The target is an archaeal class IV adenylate cyclase.

Target sequence: MMKEIELKVLEVNAETVKGKLEKLGFKKVFEGMIHSCYFDMNGKLRETGRVLRLRRRGDTTLLTYKEVTYERFKKALEIELEVSSFDEMKAILERLGFKVYLRVTKHRISYKGKDGNVVLDTIIEPIKIPTYAEIESSSSRKVDKIIRKLGLSDMKIVNWNEETVINYYMNTLRKAD

Starting minibinder sequence: SLEAIERRQAQFARFAESTGRDLREAEARAEGGDEDDLELVRMIRNRFAFQAEYHQEQIAELLEELQQ

Co-folded model of the target and the binder:
């Protein structure tokens, strides 16, 4: 069980960021499609900053529980387990009274570095969202330092969860109509 | 819904309080003129301004929906 400190940088150029990460010594550790279902029981988890998520990542299925706060950075306590069956785990959660409130399909590229991790996410469902970077570390100073080294200091930087990012772009799409 | 408005207001209030404290701390560290410290101050200010604007837009939309 670990706490992670995170910020998201919206609307990055994926190729530029990848080049800088490799120059800074980050190592690519994953690239592929991710399919996630988020579960809640009448809003009770979301009201208290909790997340329950079932995720298929390549051939691996992951059940994740998070407790998050939204102060200066997104801070999360995370418990994650590999489970053998997406469908059976989903059925268990539904029998316990949880319901899926958000489904996300995205392409992810993950990099690991000495001082933190960086992922590049491009959401495809429920709507297409420009690539954003997530910068994670055990220290808020390290998160900010990575952002500066990637040349991203002037970008839109948020402490939002994935649902808030999606809602932001859904609102932008509605206004364009 | 009213519950959605209350949840968003509470979330933003926690963000604003924490950001305000962080900004004062970052400004104090930047008094020496160090470029990295000054850039952090600017990053915190920009982050707050963007999220505050988005928060106000979300509240306005929820209030409009509630009044219908």
């Amino acid at each position: 069980m670990m706490k992670e400190i995170e910020l998201k940088v919206l609307e990055v150029n994926a190729e530029t960021v990848k080049g800088k990460l490799e120059k800074l010594g980050f190592k690519k550790v994953f690239e592929g499609m991710i399919h996630s279902c988020y579960f809640d029981m009448n809003g009770k988890l979301r009201e208290t900053g909790r997340v329950l998520r079932l995720r298929r990542r390549g051939d691996t299925t992951l059940l994740t529980y998070k407790e998050v706060t939204y102060e200066r950075f997104k801070k999360a306590l995370e418990i994650e387990l590999e489970v053998s069956s997406f469908d059976e785990m989903k059925a268990i959660l539904e029998r316990l009274g949880f319901k899926v409130y958000l489904r996300v399909t995205k392409h992810r590229i993950s990099y690991k570095g000495k001082d933190g991790n960086v992922v590049l996410d491009t959401i495809i469902e429920p709507i297409k969202i420009p690539t954003y970077a997530e910068i994670e570390s055990s220290s808020s100073r390290k998160v900010d330092k990575i952002i500066r080294k990637l040349g991203l200091s002037d970008m839109k930087i948020v402490n939002w969860n994935e649902e808030t990012v999606i809602n932001y772009y859904m609102n932008t799409l509605r206004k364009a109509d | 819904s009213l519950e959605a408005i209350e949840r968003r207001q509470a979330q933003f209030a926690r963000f604003a309080e924490s950001t305000g404290r962080d900004l004062r701390e970052a400004e104090a560290r930047a008094e020496g003129g160090d470029e990295d410290d000054l850039e952090l101050v600017r990053m915190i200010r920009n982050r707050f301004a963007f999220q505050a604007e988005y928060h106000q837009e979300q509240i306005a939309e929820l209030l409009e929906e509630l009044q219908q």

All structures and binding changes described here are computed predictions, and none has been confirmed by measurement.

## Mutant 1: R14M/M43Q

Binding to the target under R14M/M43Q is predicted to be preserved. On binder helix 1, Arg14 only grazes target Tyr70 and Glu71, whereas methionine rests against Glu71. On helix 2, Met43 packs against target Asp144, Ile147 and Ser153; glutamine contacts Ser153 and Ile157 and hydrogen-bonds to the serine. Gains and losses may cancel. The starting sequence remains the working design.

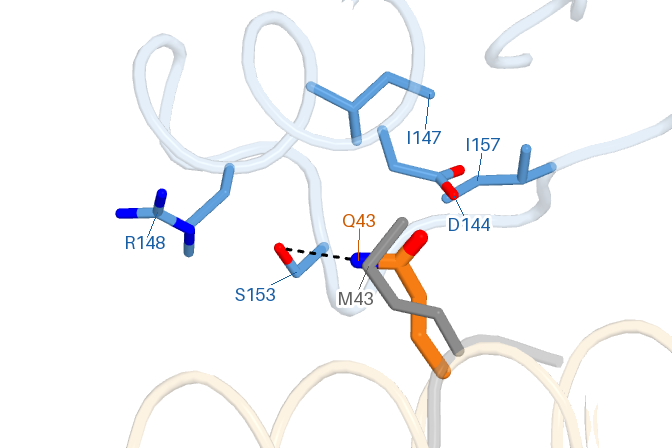
M43Q, with the old side chain in gray, the new one in orange, and target residues including Asp144, Ile147, Ser153 and Ile157 in blue. Only one of the repeated predictions is pictured each time, with dashes for its possible hydrogen bonds; the discussion ignores those that don't recur across predictions.

## Mutant 2: E39Q/Q51V

With E39Q/Q51V, the modelled complex seems about as tightly bound. Both positions lie on helix 2. Glutamine keeps Glu39's packing against target Arg148 and Ser153 and its hydrogen bond to Ser153, suggesting the charge is dispensable. Valine retains Gln51's contact with target Val158 but cannot supply its hydrogen bond to Trp160. Neither mutation is kept.

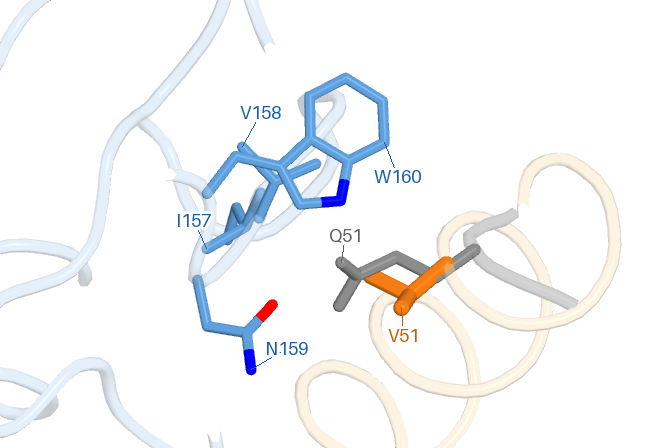
Q51V beside target Ile157, Val158, Asn159 and Trp160.

## Mutant 3: E39H/F50V

E39H/F50V impairs predicted binding, and the mutant cannot be placed reliably on the target. Binder Phe50, on helix 2, normally sits among target Leu10, Lys156, Val158, Trp160 and Tyr168. Valine is probably too small for this largely hydrophobic site, although histidine may also disturb Glu39's hydrogen bond to target Ser153. The pair is dropped.

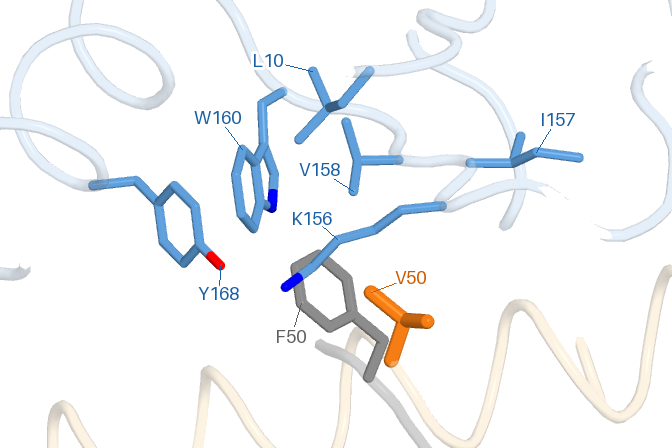
F50V among target Leu10, Lys156, Val158, Trp160 and Tyr168.

## Mutant 4: D22E/F50L

With D22E/F50L in place, the binder is predicted to underperform the working design by a wide margin, and its position is uncertain. Asp22, on helix 1, forms a salt bridge with target Arg72 that the longer glutamate might misalign. Leucine is hydrophobic but lacks Phe50's broad aromatic face. Either could be responsible, and neither is retained.

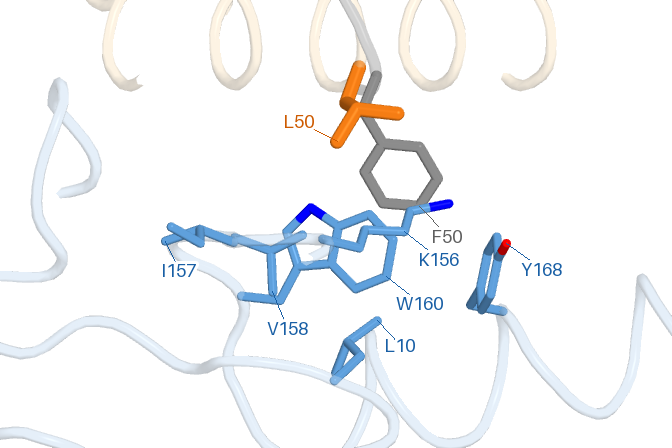
F50L with target Leu10, Val158, Trp160 and Tyr168.

## Mutant 5: S18E

Consider S18E. Relative to the working design, predicted affinity is essentially unchanged. Ser18, on helix 1, touches target Glu71 and hydrogen-bonds to the Arg72 backbone. Glutamate keeps the contact, loses the bond and brings a like charge near Glu71. The contacts do not explain why this is tolerated. Serine stays.

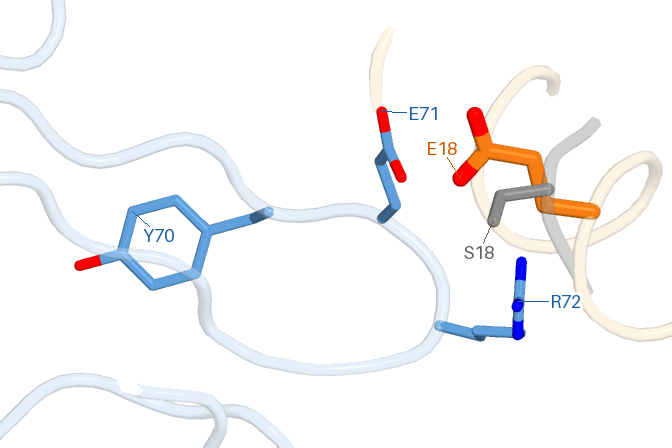
S18E beside target Tyr70, Glu71 and Arg72.

## Mutant 6: D36W

Binding under D36W is predicted to improve. Asp36, on helix 2, scarcely reaches target Arg148, whereas tryptophan lies against Asp144, Lys145 and Arg148 on a target helix. Lysine and arginine have long aliphatic stems that a large ring can cover, which plausibly explains the gain. D36W enters the working design.

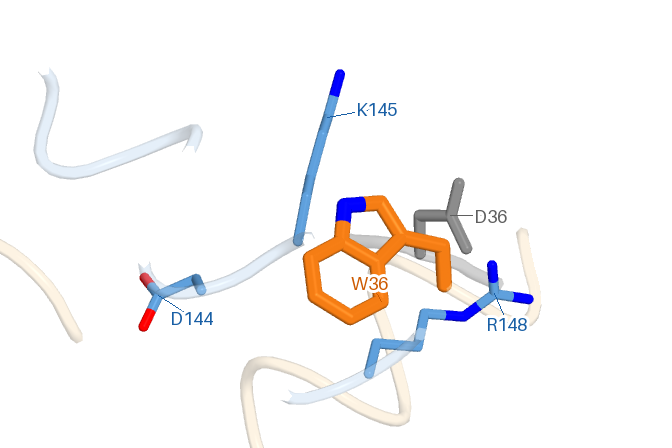
D36W with target Asp144, Lys145 and Arg148.

## Mutant 7: M43L/F50K

With M43L/F50K, the modelled complex seems much more loosely bound and has no dependable arrangement. Lysine would put a charge where binder Phe50 meets target Val158, Trp160 and Tyr168, while branched leucine may fit target Ile147 and Ser153 less well than flexible Met43. Position 50 is the likelier cause, though it is not isolated. Both are discarded.

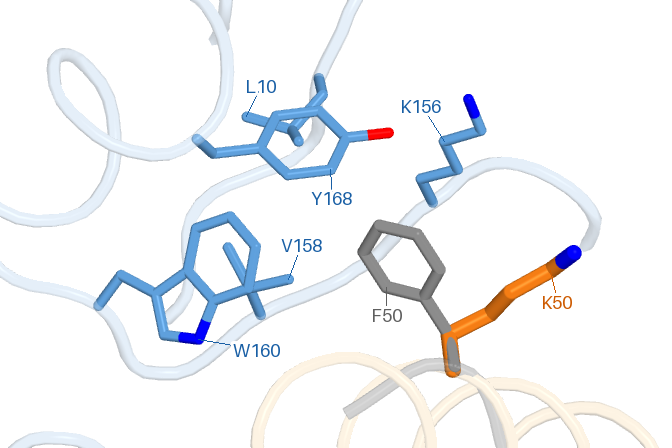
F50K, overlaid on the earlier design's pose, with target Leu10, Val158, Trp160 and Tyr168.

## Mutant 8: L40H/L63R

L40H/L63R greatly improves predicted binding. On helix 2, Leu40 merely packs against target Asp144; histidine hydrogen-bonds to it and also reaches Arg141. Position 63 makes no lasting target contact as leucine or arginine. Elsewhere, binder Arg29 and Trp36 gain contacts with target Arg141, while binder Phe15, Ser18 and Thr19 lose theirs with target Glu71 or Arg72. A polar partner for Asp144 is a plausible benefit, but the mutations are untested separately. Both join the working design.

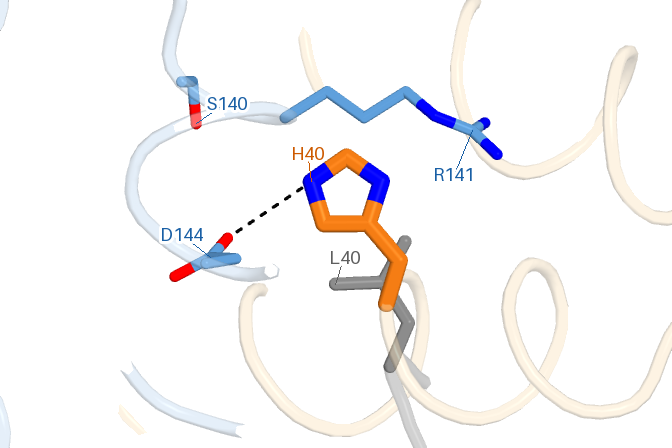
L40H with target Ser140, Arg141 and Asp144.

## Mutant 9: R47Q/Y54W

With R47Q/Y54W in place, the binder is predicted to fall far short of the working design, without a trustworthy pose. Both sites are on helix 2. Arg47 packs against target Leu7 and Ile157, hydrogen-bonds to Ser140 and forms a salt bridge with Asp144. Tyr54 lies against target Trp160 and Tyr168 and hydrogen-bonds to Asn171. The mutations remove the charge and the hydroxyl, respectively, and are not adopted.

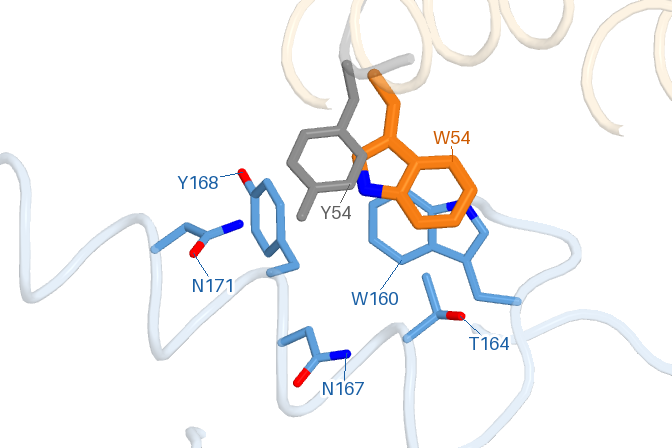
Y54W, overlaid on the earlier design's pose, with target Trp160, Tyr168 and Asn171.

## Mutant 10: R42Y

Consider R42Y. Predicted affinity is sharply lowered, and no reliable complex emerges. Arg42, on helix 2, forms a salt bridge with Asp154 in a target loop. A rigid, uncharged ring may suit this acidic neighbor less well than a flexible, positive side chain. Arginine is retained.

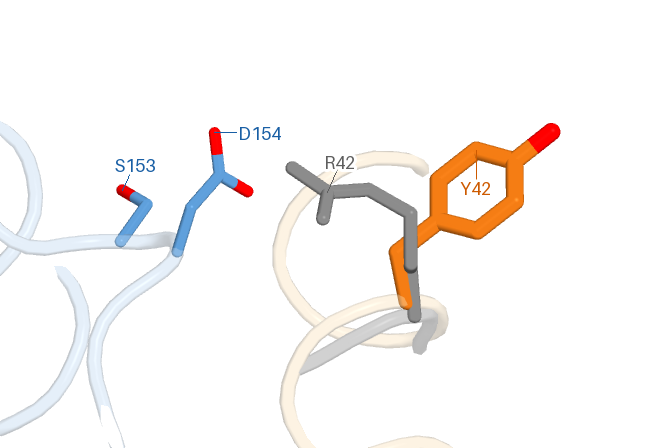
R42Y, overlaid on the earlier design's pose, beside target Ser153 and Asp154.

## Mutant 11: R29Y/R47L

Binding under R29Y/R47L is predicted to be severely impaired, leaving the binder's placement unresolved. Tyrosine would remove the like-charge pairing of Arg29, on helix 1, with target Arg141. Leucine, however, cannot reproduce binder Arg47's polar bonds to target Ser140 and Asp144. Their separate effects are unknown, and the pair is dropped.

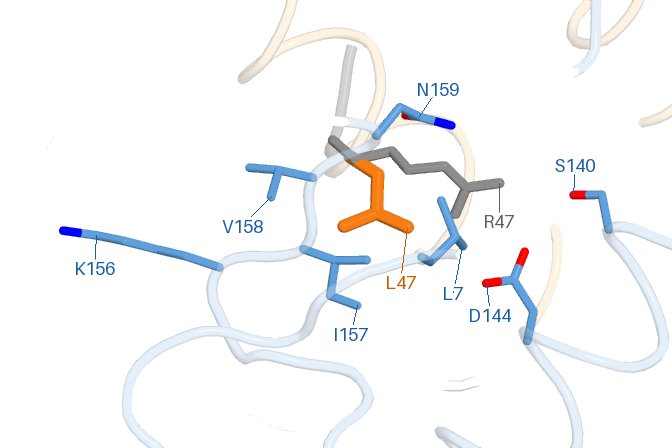
R47L, overlaid on the earlier design's pose, with target Leu7, Ser140, Asp144 and Ile157.

## Mutant 12: Y54W

With Y54W alone, the modelled complex seems far more loosely bound. Tryptophan still meets target Trp160 and Tyr168 and adds Thr164, but loses the hydrogen bond to Asn171. Binder Phe15 and Gln51 also lose interactions with target Asn159, and binder Arg47 loses its bond to target Ser140. The larger ring may unsettle the surrounding interface. Tyrosine stays.

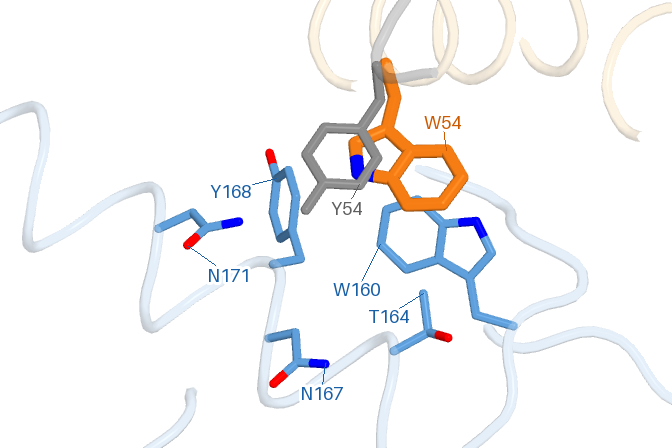
Y54W with target Trp160, Thr164, Tyr168 and Asn171.

## Mutant 13: R47Q

R47Q alone greatly impairs predicted binding. The binder adopts a different pose, in which glutamine touches target Val158 and none of arginine's partners, Leu7, Ser140, Asp144 or Ile157. In this background, Arg47 appears to help hold the binder in position. The working design is unchanged.

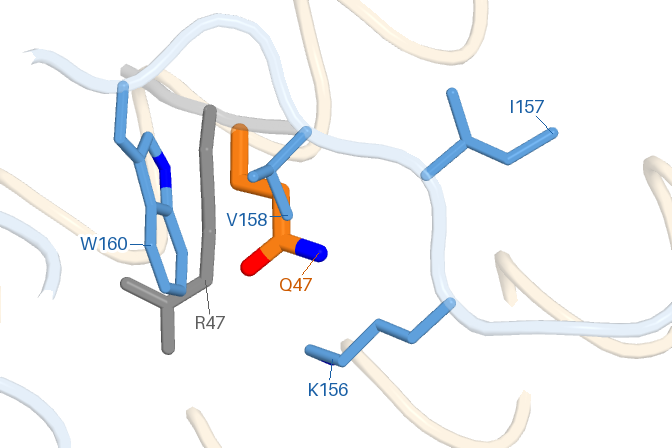
R47Q, with the old binder overlaid on the new pose, beside target Lys156, Ile157, Val158 and Trp160.

## Mutant 14: D37K/M43L

With D37K/M43L in place, the binder is predicted to underperform the working design badly, with no settled pose. Asp37, on helix 2, forms a salt bridge with target Arg141, which lysine would be expected to repel. Leucine could also disturb Met43's fit against target Asp144, Ile147 and Ser153. The causes cannot be separated, and neither mutation is kept.

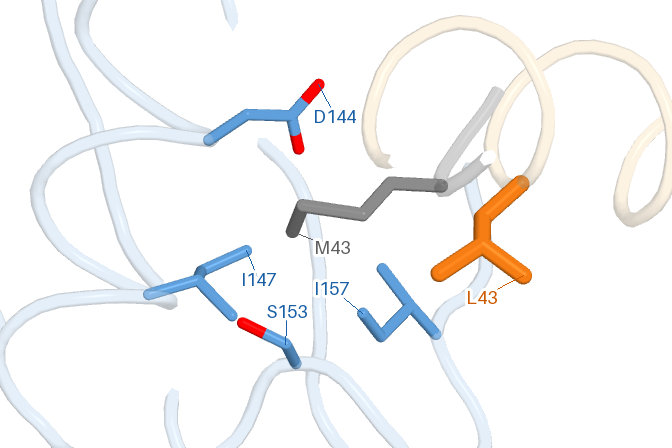
M43L, overlaid on the earlier design's pose, with target Asp144, Ile147, Ser153 and Ile157.

## Mutant 15: F15N/R42H

Consider F15N/R42H. Relative to the working design, predicted affinity is lowered. Phe15, on helix 1, packs against target Phe73 and Asn159; asparagine keeps only Asn159, adding a backbone hydrogen bond. Histidine loses binder Arg42's salt bridge to target Asp154. New hydrogen bonds from binder Gln11 to target Thr164 and binder Asp22 to target Ser140 apparently do not compensate, and binder Gln51 loses its bond to target Trp160. The pair is discarded.

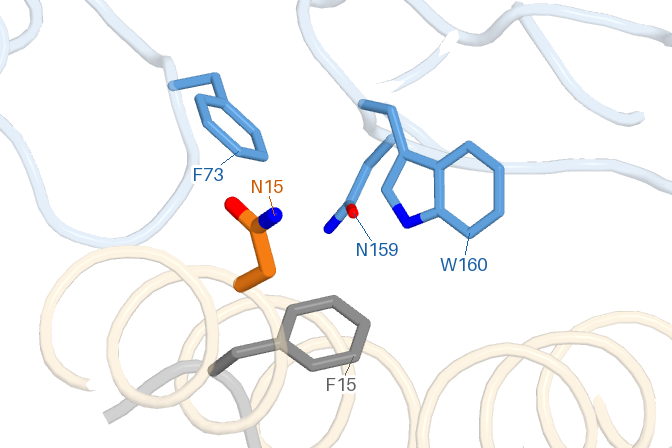
F15N with target Phe73, Asn159 and Trp160.

## Mutant 16: R47Q/E61K

Binding under R47Q/E61K is predicted to improve. Gln47 gives up arginine's bonds to target Ser140 and Asp144 but keeps Ile157 and hydrogen-bonds to both the backbone and side chain of target Arg72. Binder Phe15 and Ser18 re-engage that target loop, while binder Arg29 and Trp36 leave target Arg141. Late in helix 2, Glu61's salt bridges to target Arg174 and Lys175 give way to a faint lysine contact with Asn171.

Since R47Q alone is strongly unfavorable, E61K reverses its predicted effect, although Lys61's contacts do not explain how. Both mutations enter the working design.

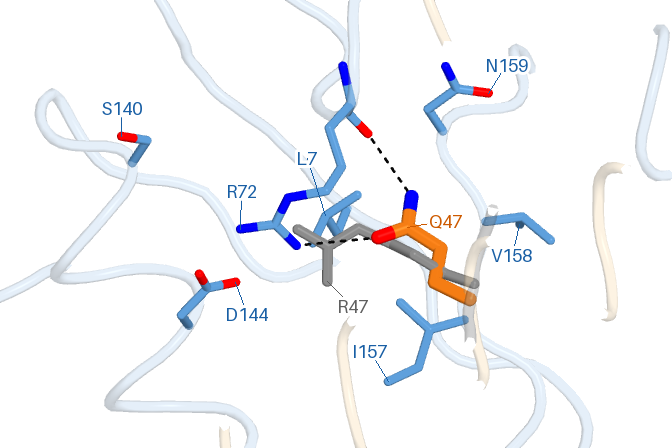
R47Q with target Arg72, Ser140, Asp144 and Ile157.

## Mutant 17: R42K

With R42K, the modelled complex seems about as tightly bound. Lysine does not sustain the salt bridge to target Asp154, and binder Glu39 loses contact with target Arg148. The bridge itself thus appears dispensable here; flexibility or positive charge may be what distinguishes lysine from tyrosine and histidine. Arginine is retained.

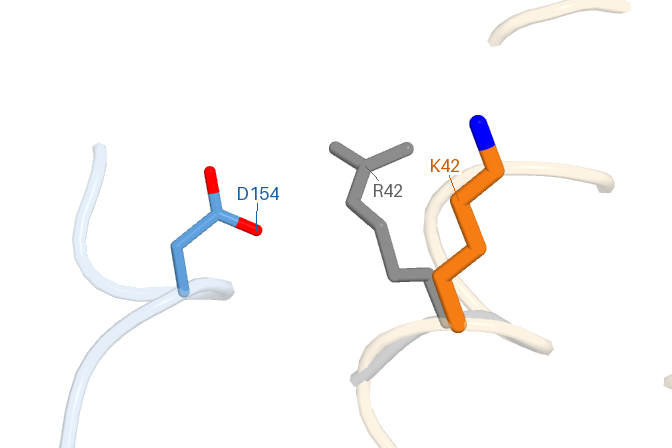
R42K beside target Asp154.

## What the predictions favor

The best design overall carries D36W/L40H/R47Q/E61K/L63R. It has a confidently modelled interface and is predicted to bind far better than the starting design.

Final sequence: SLEAIERRQAQFARFAESTGRDLREAEARAEGGDEWDLEHVRMIRNQFAFQAEYHQEQIAKLREELQQ

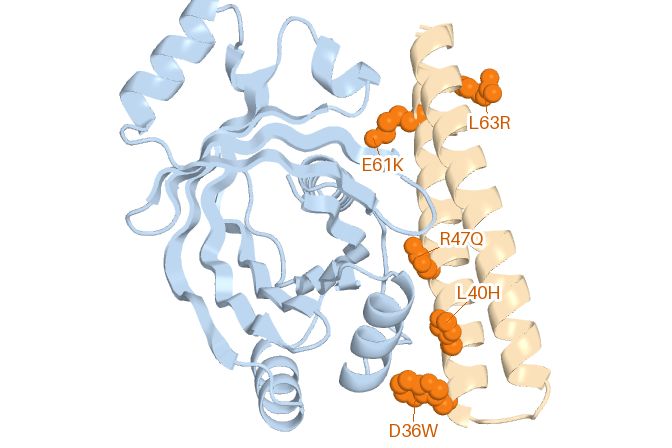
The final complex, with the target in pale blue, the binder in pale orange and side chains that differ from the start as orange spheres.

The predictions favor an aromatic core of binder Phe50 and Tyr54 against target Trp160 and Tyr168. Along the target helix bearing Asp144 and Arg148, they favor a large ring at binder position 36 and, with L63R present, a hydrogen-bonding histidine at 40. The target's Glu71–Arg72 loop is held by binder Phe15, Ser18, Asp22 and Gln47, with glutamine preferred to arginine at 47 only alongside Lys61. Binder position 42 suits a flexible, positive side chain, 43 an unbranched methionine or glutamine, and 18, 39 and 51 allow some variation.

The clearest changes to avoid are tryptophan at 54, tyrosine at 42 and R47Q by itself. Evidence from double mutants also argues, less directly, against smaller or charged residues at 50, leucine at 43 or 47, asparagine at 15 and lysine at 37.